# Fitting a nanobody to a shallow patch of DUF3168

How does a binder grip a surface made of the sides of helices and a short loop? This site on a DUF3168 domain-containing protein from Actinotignum urinale mixes greasy side chains with polar ones. A nanobody has to cover the former without stranding the latter away from water.

The target: MMVNVEKELIRFFSETFPKITVCADVPKTRPKRFITLERTGGSQTRFLDYPQIAVQAWAESKLDASELAYQARQATLGLVLAPWVAAVTPGGLYSFPDPESRQARYQFTLELVVTTNR

The starting nanobody: QVQLQESGGGLVQAGGSLRVSCAASGRNSRFYIMAWFRQAPGKEREFLAAMWYYGLAKYGDSVRGRFTISRDYAKNSVDLQLDGLRPEDTAVYYCAAGNTPRIDVEEEDFKYWGQGTQVTVSS

The predicted pose of the binder on its target:
Amino acid sequence: MMVNVEKELIRFFSETFPKITVCADVPKTRPKRFITLERTGGSQTRFLDYPQIAVQAWAESKLDASELAYQARQATLGLVLAPWVAAVTPGGLYSFPDPESRQARYQFTLELVVTTNR
Amino acid sequence: QVQLQESGGGLVQAGGSLRVSCAASGRNSRFYIMAWFRQAPGKEREFLAAMWYYGLAKYGDSVRGRFTISRDYAKNSVDLQLDGLRPEDTAVYYCAAGNTPRIDVEEEDFKYWGQGTQVTVSS
């Protein structure tokens, strides 16, 4: 059975930041600070999955969004302790503002190697 | 089977420095978070500092600026450098560890505890 990486990452970030909403979709009513994430690609073999994930930190200011993104990115290095993770490679952090809402947003990419069987 | 062993306690004069160390051993002894607490007689146990596996450090208000936590991943240990010691810092210092990634940990999140090391600061 394949690991649902988006579900596991939502759980990990929600545990890491209990006061931060973490979700796959931008909520209808946006919190002042939240994290969204989405699998954007990656390959699979019979035993390993190589997901690429976009992780977005949203806040009311650029500084607050960047700080949340930096904290989230740093925390992903702890995923090496999770039994479903074989490797973690966080990418560069960059500003990615949402023009529609004017809410500040920073993004980083995350590349993982994940075991595909229990 | 996991053991936390503190060392480095002792007697020191006010204004002095001391380094306490905590080594984790046994199977499955890699933790998301390791921390230092202290408890003086008749007082509640006090949070001093914590370090997450990925290097985030947090400090209690009473010790910020005087104490420095560091981690040696090769030795699987966490150290607390105690500078500017005062008689009020006299306590048993405890190492603790937990397997939660939470950034806002509470004392209950630490499942493993050492036996403590005595630090005594004379005037």

All structures and binding changes here come from computation, with nothing measured at the bench. Residues are numbered sequentially along each chain, not by an antibody scheme.

At the start, the nanobody's CDR1 loop lies against the target's G78 and L81. CDR2 covers Q74, A75, V80 and L81, while CDR3 reaches F12 and the stretch from E15 to P18. Each change is made to the nanobody and compared with the working design, the best so far.

## R102Q

What does R102Q do to predicted binding strength? It drops sharply.

In CDR3, R102 rests against the target's P18. Glutamine is shorter and uncharged, and the variant has no reliable placement on the target. Arginine's long stem may be a better cover for the proline ring.

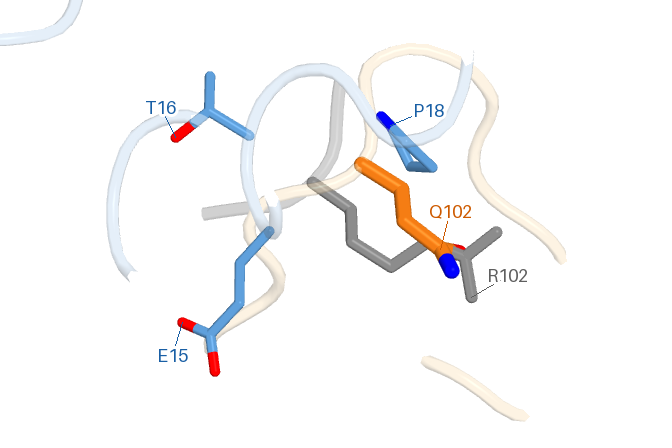
R102Q overlaid on the earlier pose near the target's E15, T16 and P18, with the old side chain gray, the new one orange and target residues blue. These views use one predicted model apiece and draw its polar contacts as dashes; the text counts only contacts that most of the models share.

## G55S

Does G55S sacrifice binding strength? Yes, the prediction is weaker.

G55 in CDR2 only grazes the target's Q74, yet with serine the binding arrangement becomes uncertain. Glycine allows backbone angles that other residues resist, so the loop may need it to turn.

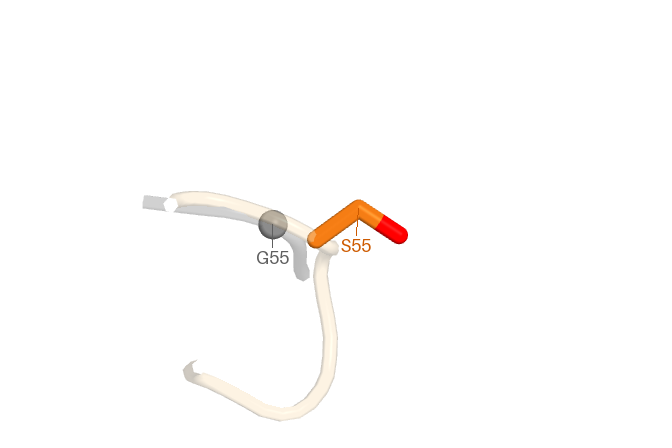
G55S, with no target residue close enough to show.

## R102Y

Is the R102Y variant predicted to bind more strongly? No, much more weakly.

Aromatic rings often stack well on proline, but trading arginine for tyrosine beside the target's P18 leaves no dependable pose. Like glutamine, tyrosine lacks arginine's charge and flexible reach, and either could matter.

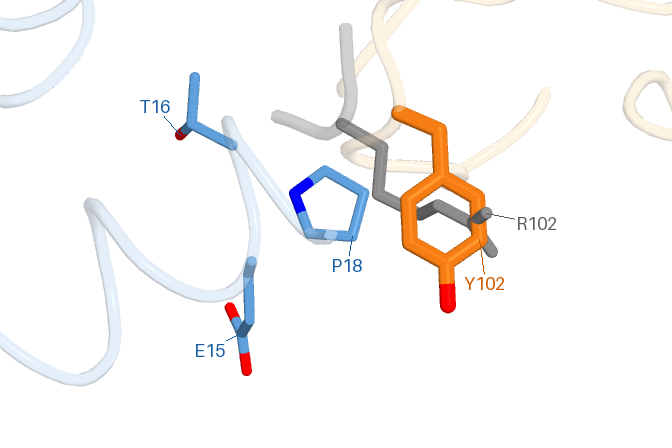
R102Y beside the target's E15, T16 and P18.

## D104H

True or false: D104H would favor binding. False; it is predicted to disfavor it heavily.

D104 in CDR3 also leans on the target's P18. Histidine replaces a small acid with a mostly neutral ring, and the complex no longer models convincingly. Size or lost charge could be responsible.

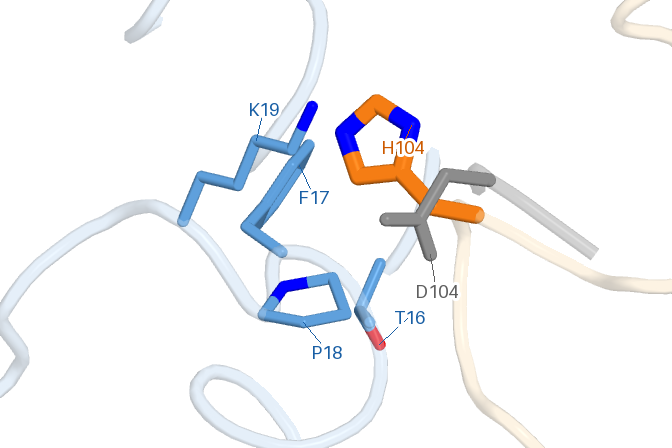
D104H overlaid on the earlier pose near the target's T16, F17, P18 and K19.

## Y32V

Suppose Y32V were present: would this be a poorer binder? Yes, a far poorer one in the model.

Y32 in CDR1 lies over the target's G78 and L81. A glycine leaves an open spot on a helix that a broad ring can cover. Valine probably falls short, and its variant finds no clear position.

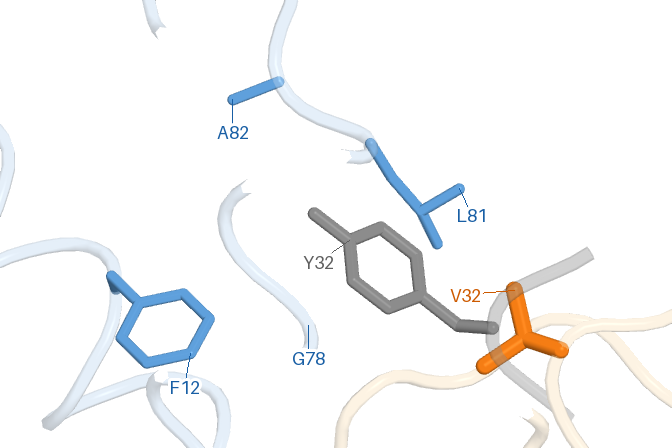
Y32V near the target's F12, G78, L81 and A82.

## F31S

How does F31S affect binding strength? The model predicts a steep loss.

F31 in CDR1 just brushes the target's L81, too little contact to explain why the serine variant cannot be placed with confidence. Its hydrophobic bulk may support the loop itself.

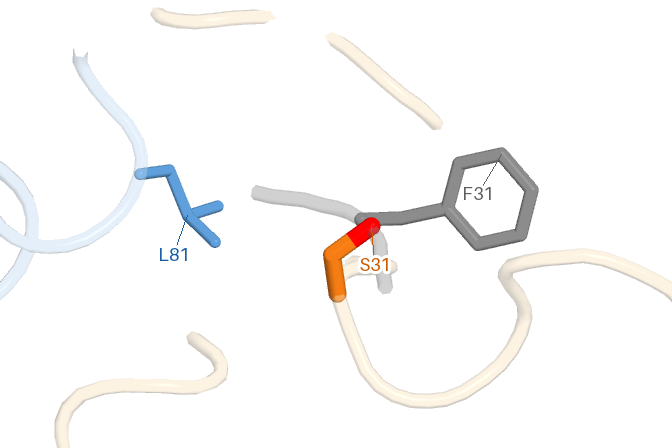
F31S next to the target's L81.

## D104R

Does D104R cost binding strength? Yes, a great deal is predicted to go.

Arginine reverses the charge beside the target's P18, and no trustworthy pose emerges. The target's K19 is nearby, so repulsion is plausible, though added bulk would also account for both this and histidine.

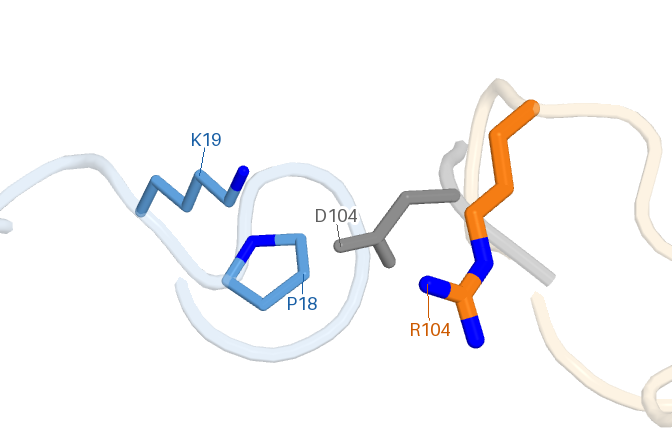
D104R beside the target's P18 and K19.

## I103Y

Is I103Y expected to bind more strongly? No, far more weakly.

I103 in CDR3 packs against the target's F17 and makes a backbone-to-backbone hydrogen bond with T16. Tyrosine has the same backbone atoms, but its pose is unresolved. The large ring may keep the two chains from sitting close.

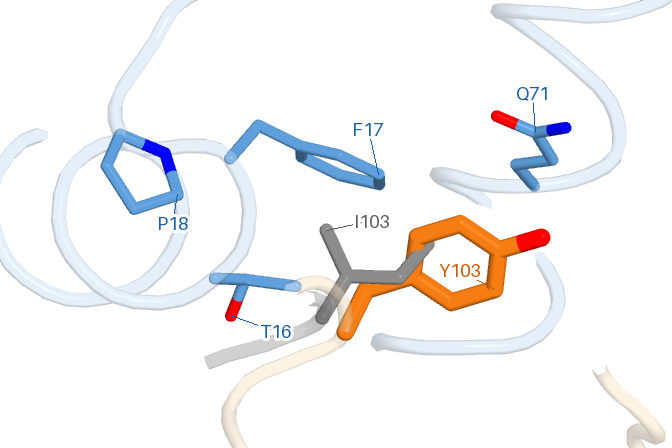
I103Y among the target's T16, F17, P18 and Q71.

## Y54N

True or false: Y54N would help binding. False; the computed effect is strongly unfavorable.

Y54 in CDR2 covers the target's Q74 and A75, and its backbone hydrogen-bonds to Q74. With small, polar asparagine, the model settles on no firm arrangement, suggesting that the ring's broad surface matters.

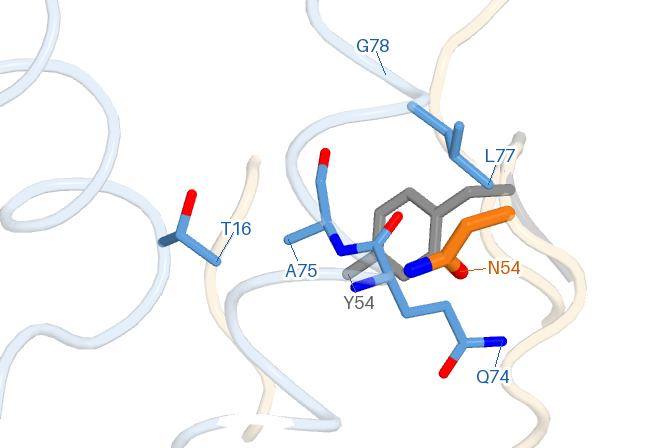
Y54N overlaid on the earlier pose near the target's T16, Q74, A75, L77 and G78.

## R30M

With R30M in place, would the nanobody be a poorer binder? No, it is predicted to be about as good.

R30 in CDR1 packs against the target's L81, whereas methionine only skims it. Neither the charge nor the closer contact seems essential. With no clear gain, the working design keeps arginine.

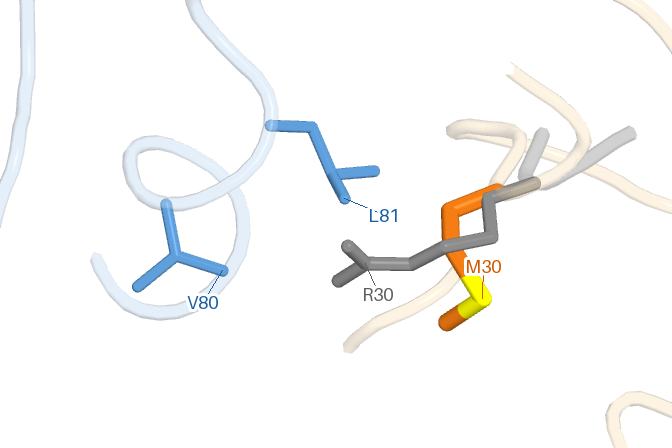
R30M near the target's V80 and L81.

## Y32L

What is the impact of Y32L? Predicted binding strength falls a long way.

Leucine is larger than valine, but it too yields no credible pose when it replaces the ring over the target's G78 and L81. Greasiness alone seems insufficient; tyrosine's flat shape or hydroxyl may be needed.

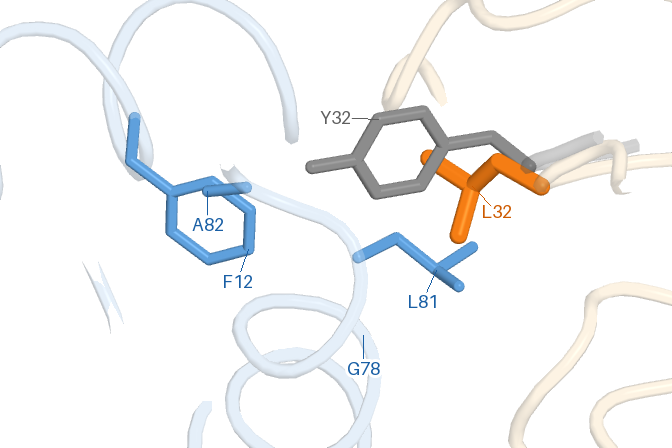
Y32L near the target's F12, G78, L81 and A82.

## D104W

Does D104W give up binding strength? Yes, the predicted loss is large.

Tryptophan offers the target's P18 far more surface than aspartate does, yet the docking becomes uncertain. Histidine, arginine and tryptophan all add size and remove the negative charge, so the two explanations stay entangled.

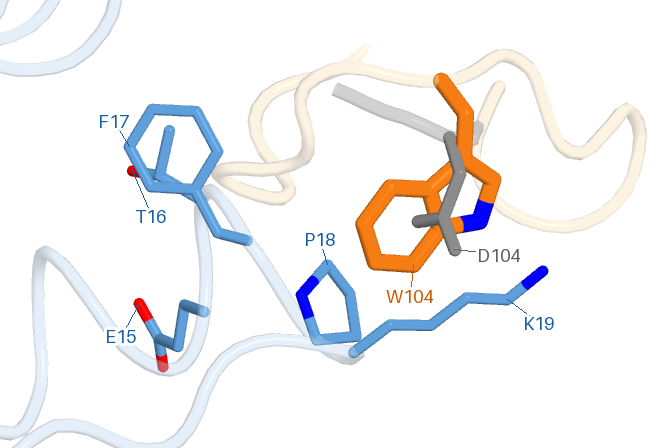
D104W overlaid on the earlier pose near the target's E15 through K19.

## I103M

Is the I103M variant predicted to hold on more tightly? No, it appears to bind more weakly.

Methionine keeps a hydrophobic group for the target's F17 and does less harm than tyrosine, though its placement is also doubtful. Isoleucine's branched, stiffer shape may help position the backbone against T16.

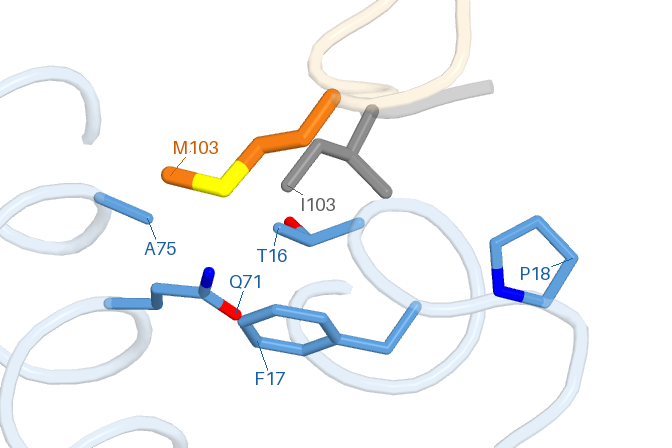
I103M among the target's T16, F17, P18, Q71 and A75.

## I103N

True or false: I103N would favor binding. False; the model has it much weaker.

Asparagine is near isoleucine in size, but a polar amide is a poor partner for the target's F17, and no reliable complex results. Together, the changes here point to a compact, branched hydrophobe.

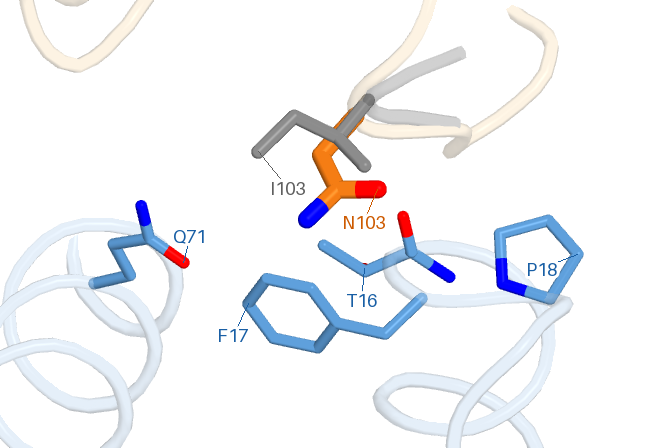
I103N overlaid on the earlier pose near the target's T16, F17, P18 and Q71.

## N99R

Suppose N99R were present: would binding suffer? No, it is predicted to improve.

Neither asparagine nor arginine at this CDR3 position touches the target consistently, so contacts do not explain the gain. An effect on loop shape or overall charge is possible. N99R joins the working design.

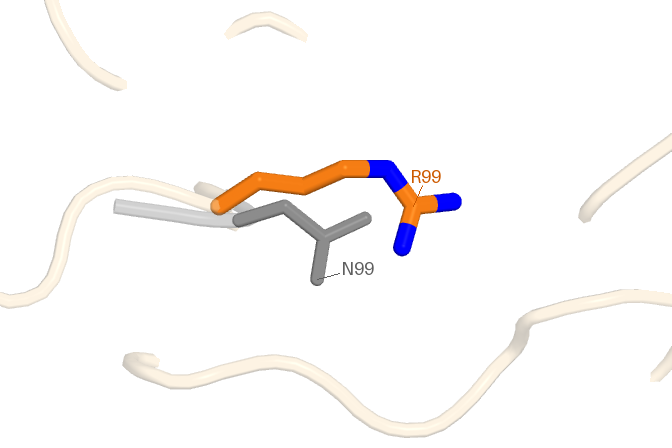
N99R, with no target residue close enough to show.

## G98A

What does G98A do to binding strength? The prediction goes up.

This position at the base of CDR3 makes no lasting target contact before or after. Alanine restricts the backbone more than glycine and may steady the loop. G98A is carried forward with N99R.

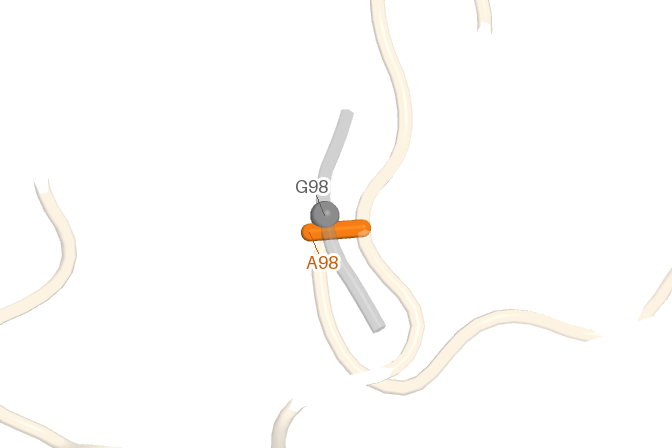
G98A, with no target residue close enough to show.

## Y54W

Does Y54W sacrifice binding strength? No, predicted strength improves greatly.

In the working design, Y54 packs against the target's Q74, A75 and L77. Tryptophan keeps Q74 and A75, lets go of L77 and reaches T16, which the nanobody's I103 now packs against too. The larger ring seems to bridge two target helices, which fits the loss with little asparagine. Y54W is kept.

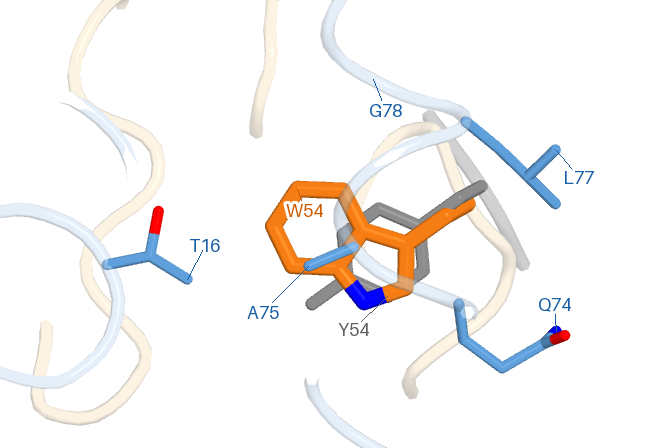
Y54W among the target's T16, Q74, A75, L77 and G78.

## F31I

Is F31I predicted to bind more strongly? No, it appears comparable.

Isoleucine brushes the target's L81 as phenylalanine does. Elsewhere, the nanobody's Y53 gains contact with L77 and G78, while I103 stops packing on T16. Set beside the earlier serine result, this suggests hydrophobic bulk matters more than a ring. The working design retains F31.

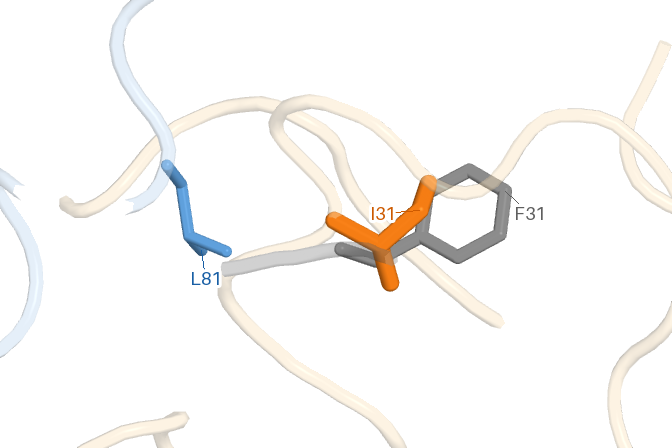
F31I next to the target's L81.

## The final design

The best design combines Y54W, G98A and N99R. It is predicted to bind far better than the start, with a confidently modelled interface.

Its sequence: QVQLQESGGGLVQAGGSLRVSCAASGRNSRFYIMAWFRQAPGKEREFLAAMWYWGLAKYGDSVRGRFTISRDYAKNSVDLQLDGLRPEDTAVYYCAAARTPRIDVEEEDFKYWGQGTQVTVSS

Compared with the start, the nanobody's T100 also hydrogen-bonds to the target's E15, Y32 reaches F12, and P101 reaches T16. These additions cannot be assigned to any one change.

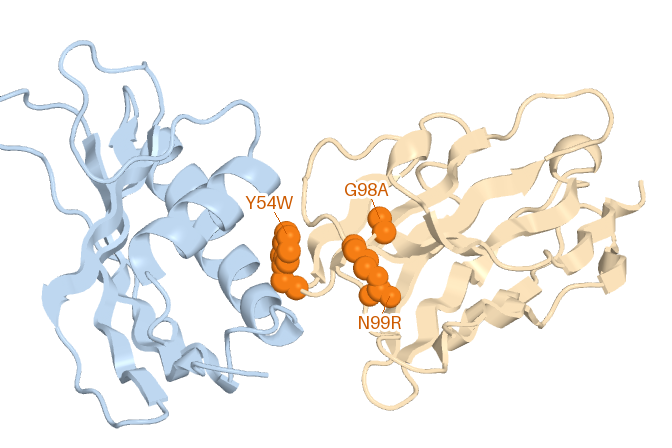
The final complex, with the target pale blue, the nanobody pale orange and the changed side chains as orange spheres.

## What this target wants

The predictions favor broad aromatic side chains against the helices: tryptophan at nanobody position 54, spanning the target's T16, Q74 and A75, and tyrosine at 32, covering F12, G78 and L81. At the target's T16 to P18, they favor the original CDR3 residues, with isoleucine at 103 on F17 and arginine at 102 and aspartate at 104 on P18. The nanobody's Y53, T100 and P101 also contact the target, but are never varied.

Away from the main contacts, the models prefer glycine at 55, alanine at 98, arginine at 99 and a sizeable hydrophobe at 31, while 30 tolerates methionine. They disfavor shrinking the rings at 32 or 54, putting serine at 31 or 55, and swapping out 102, 103 or 104 for any of the residues tried.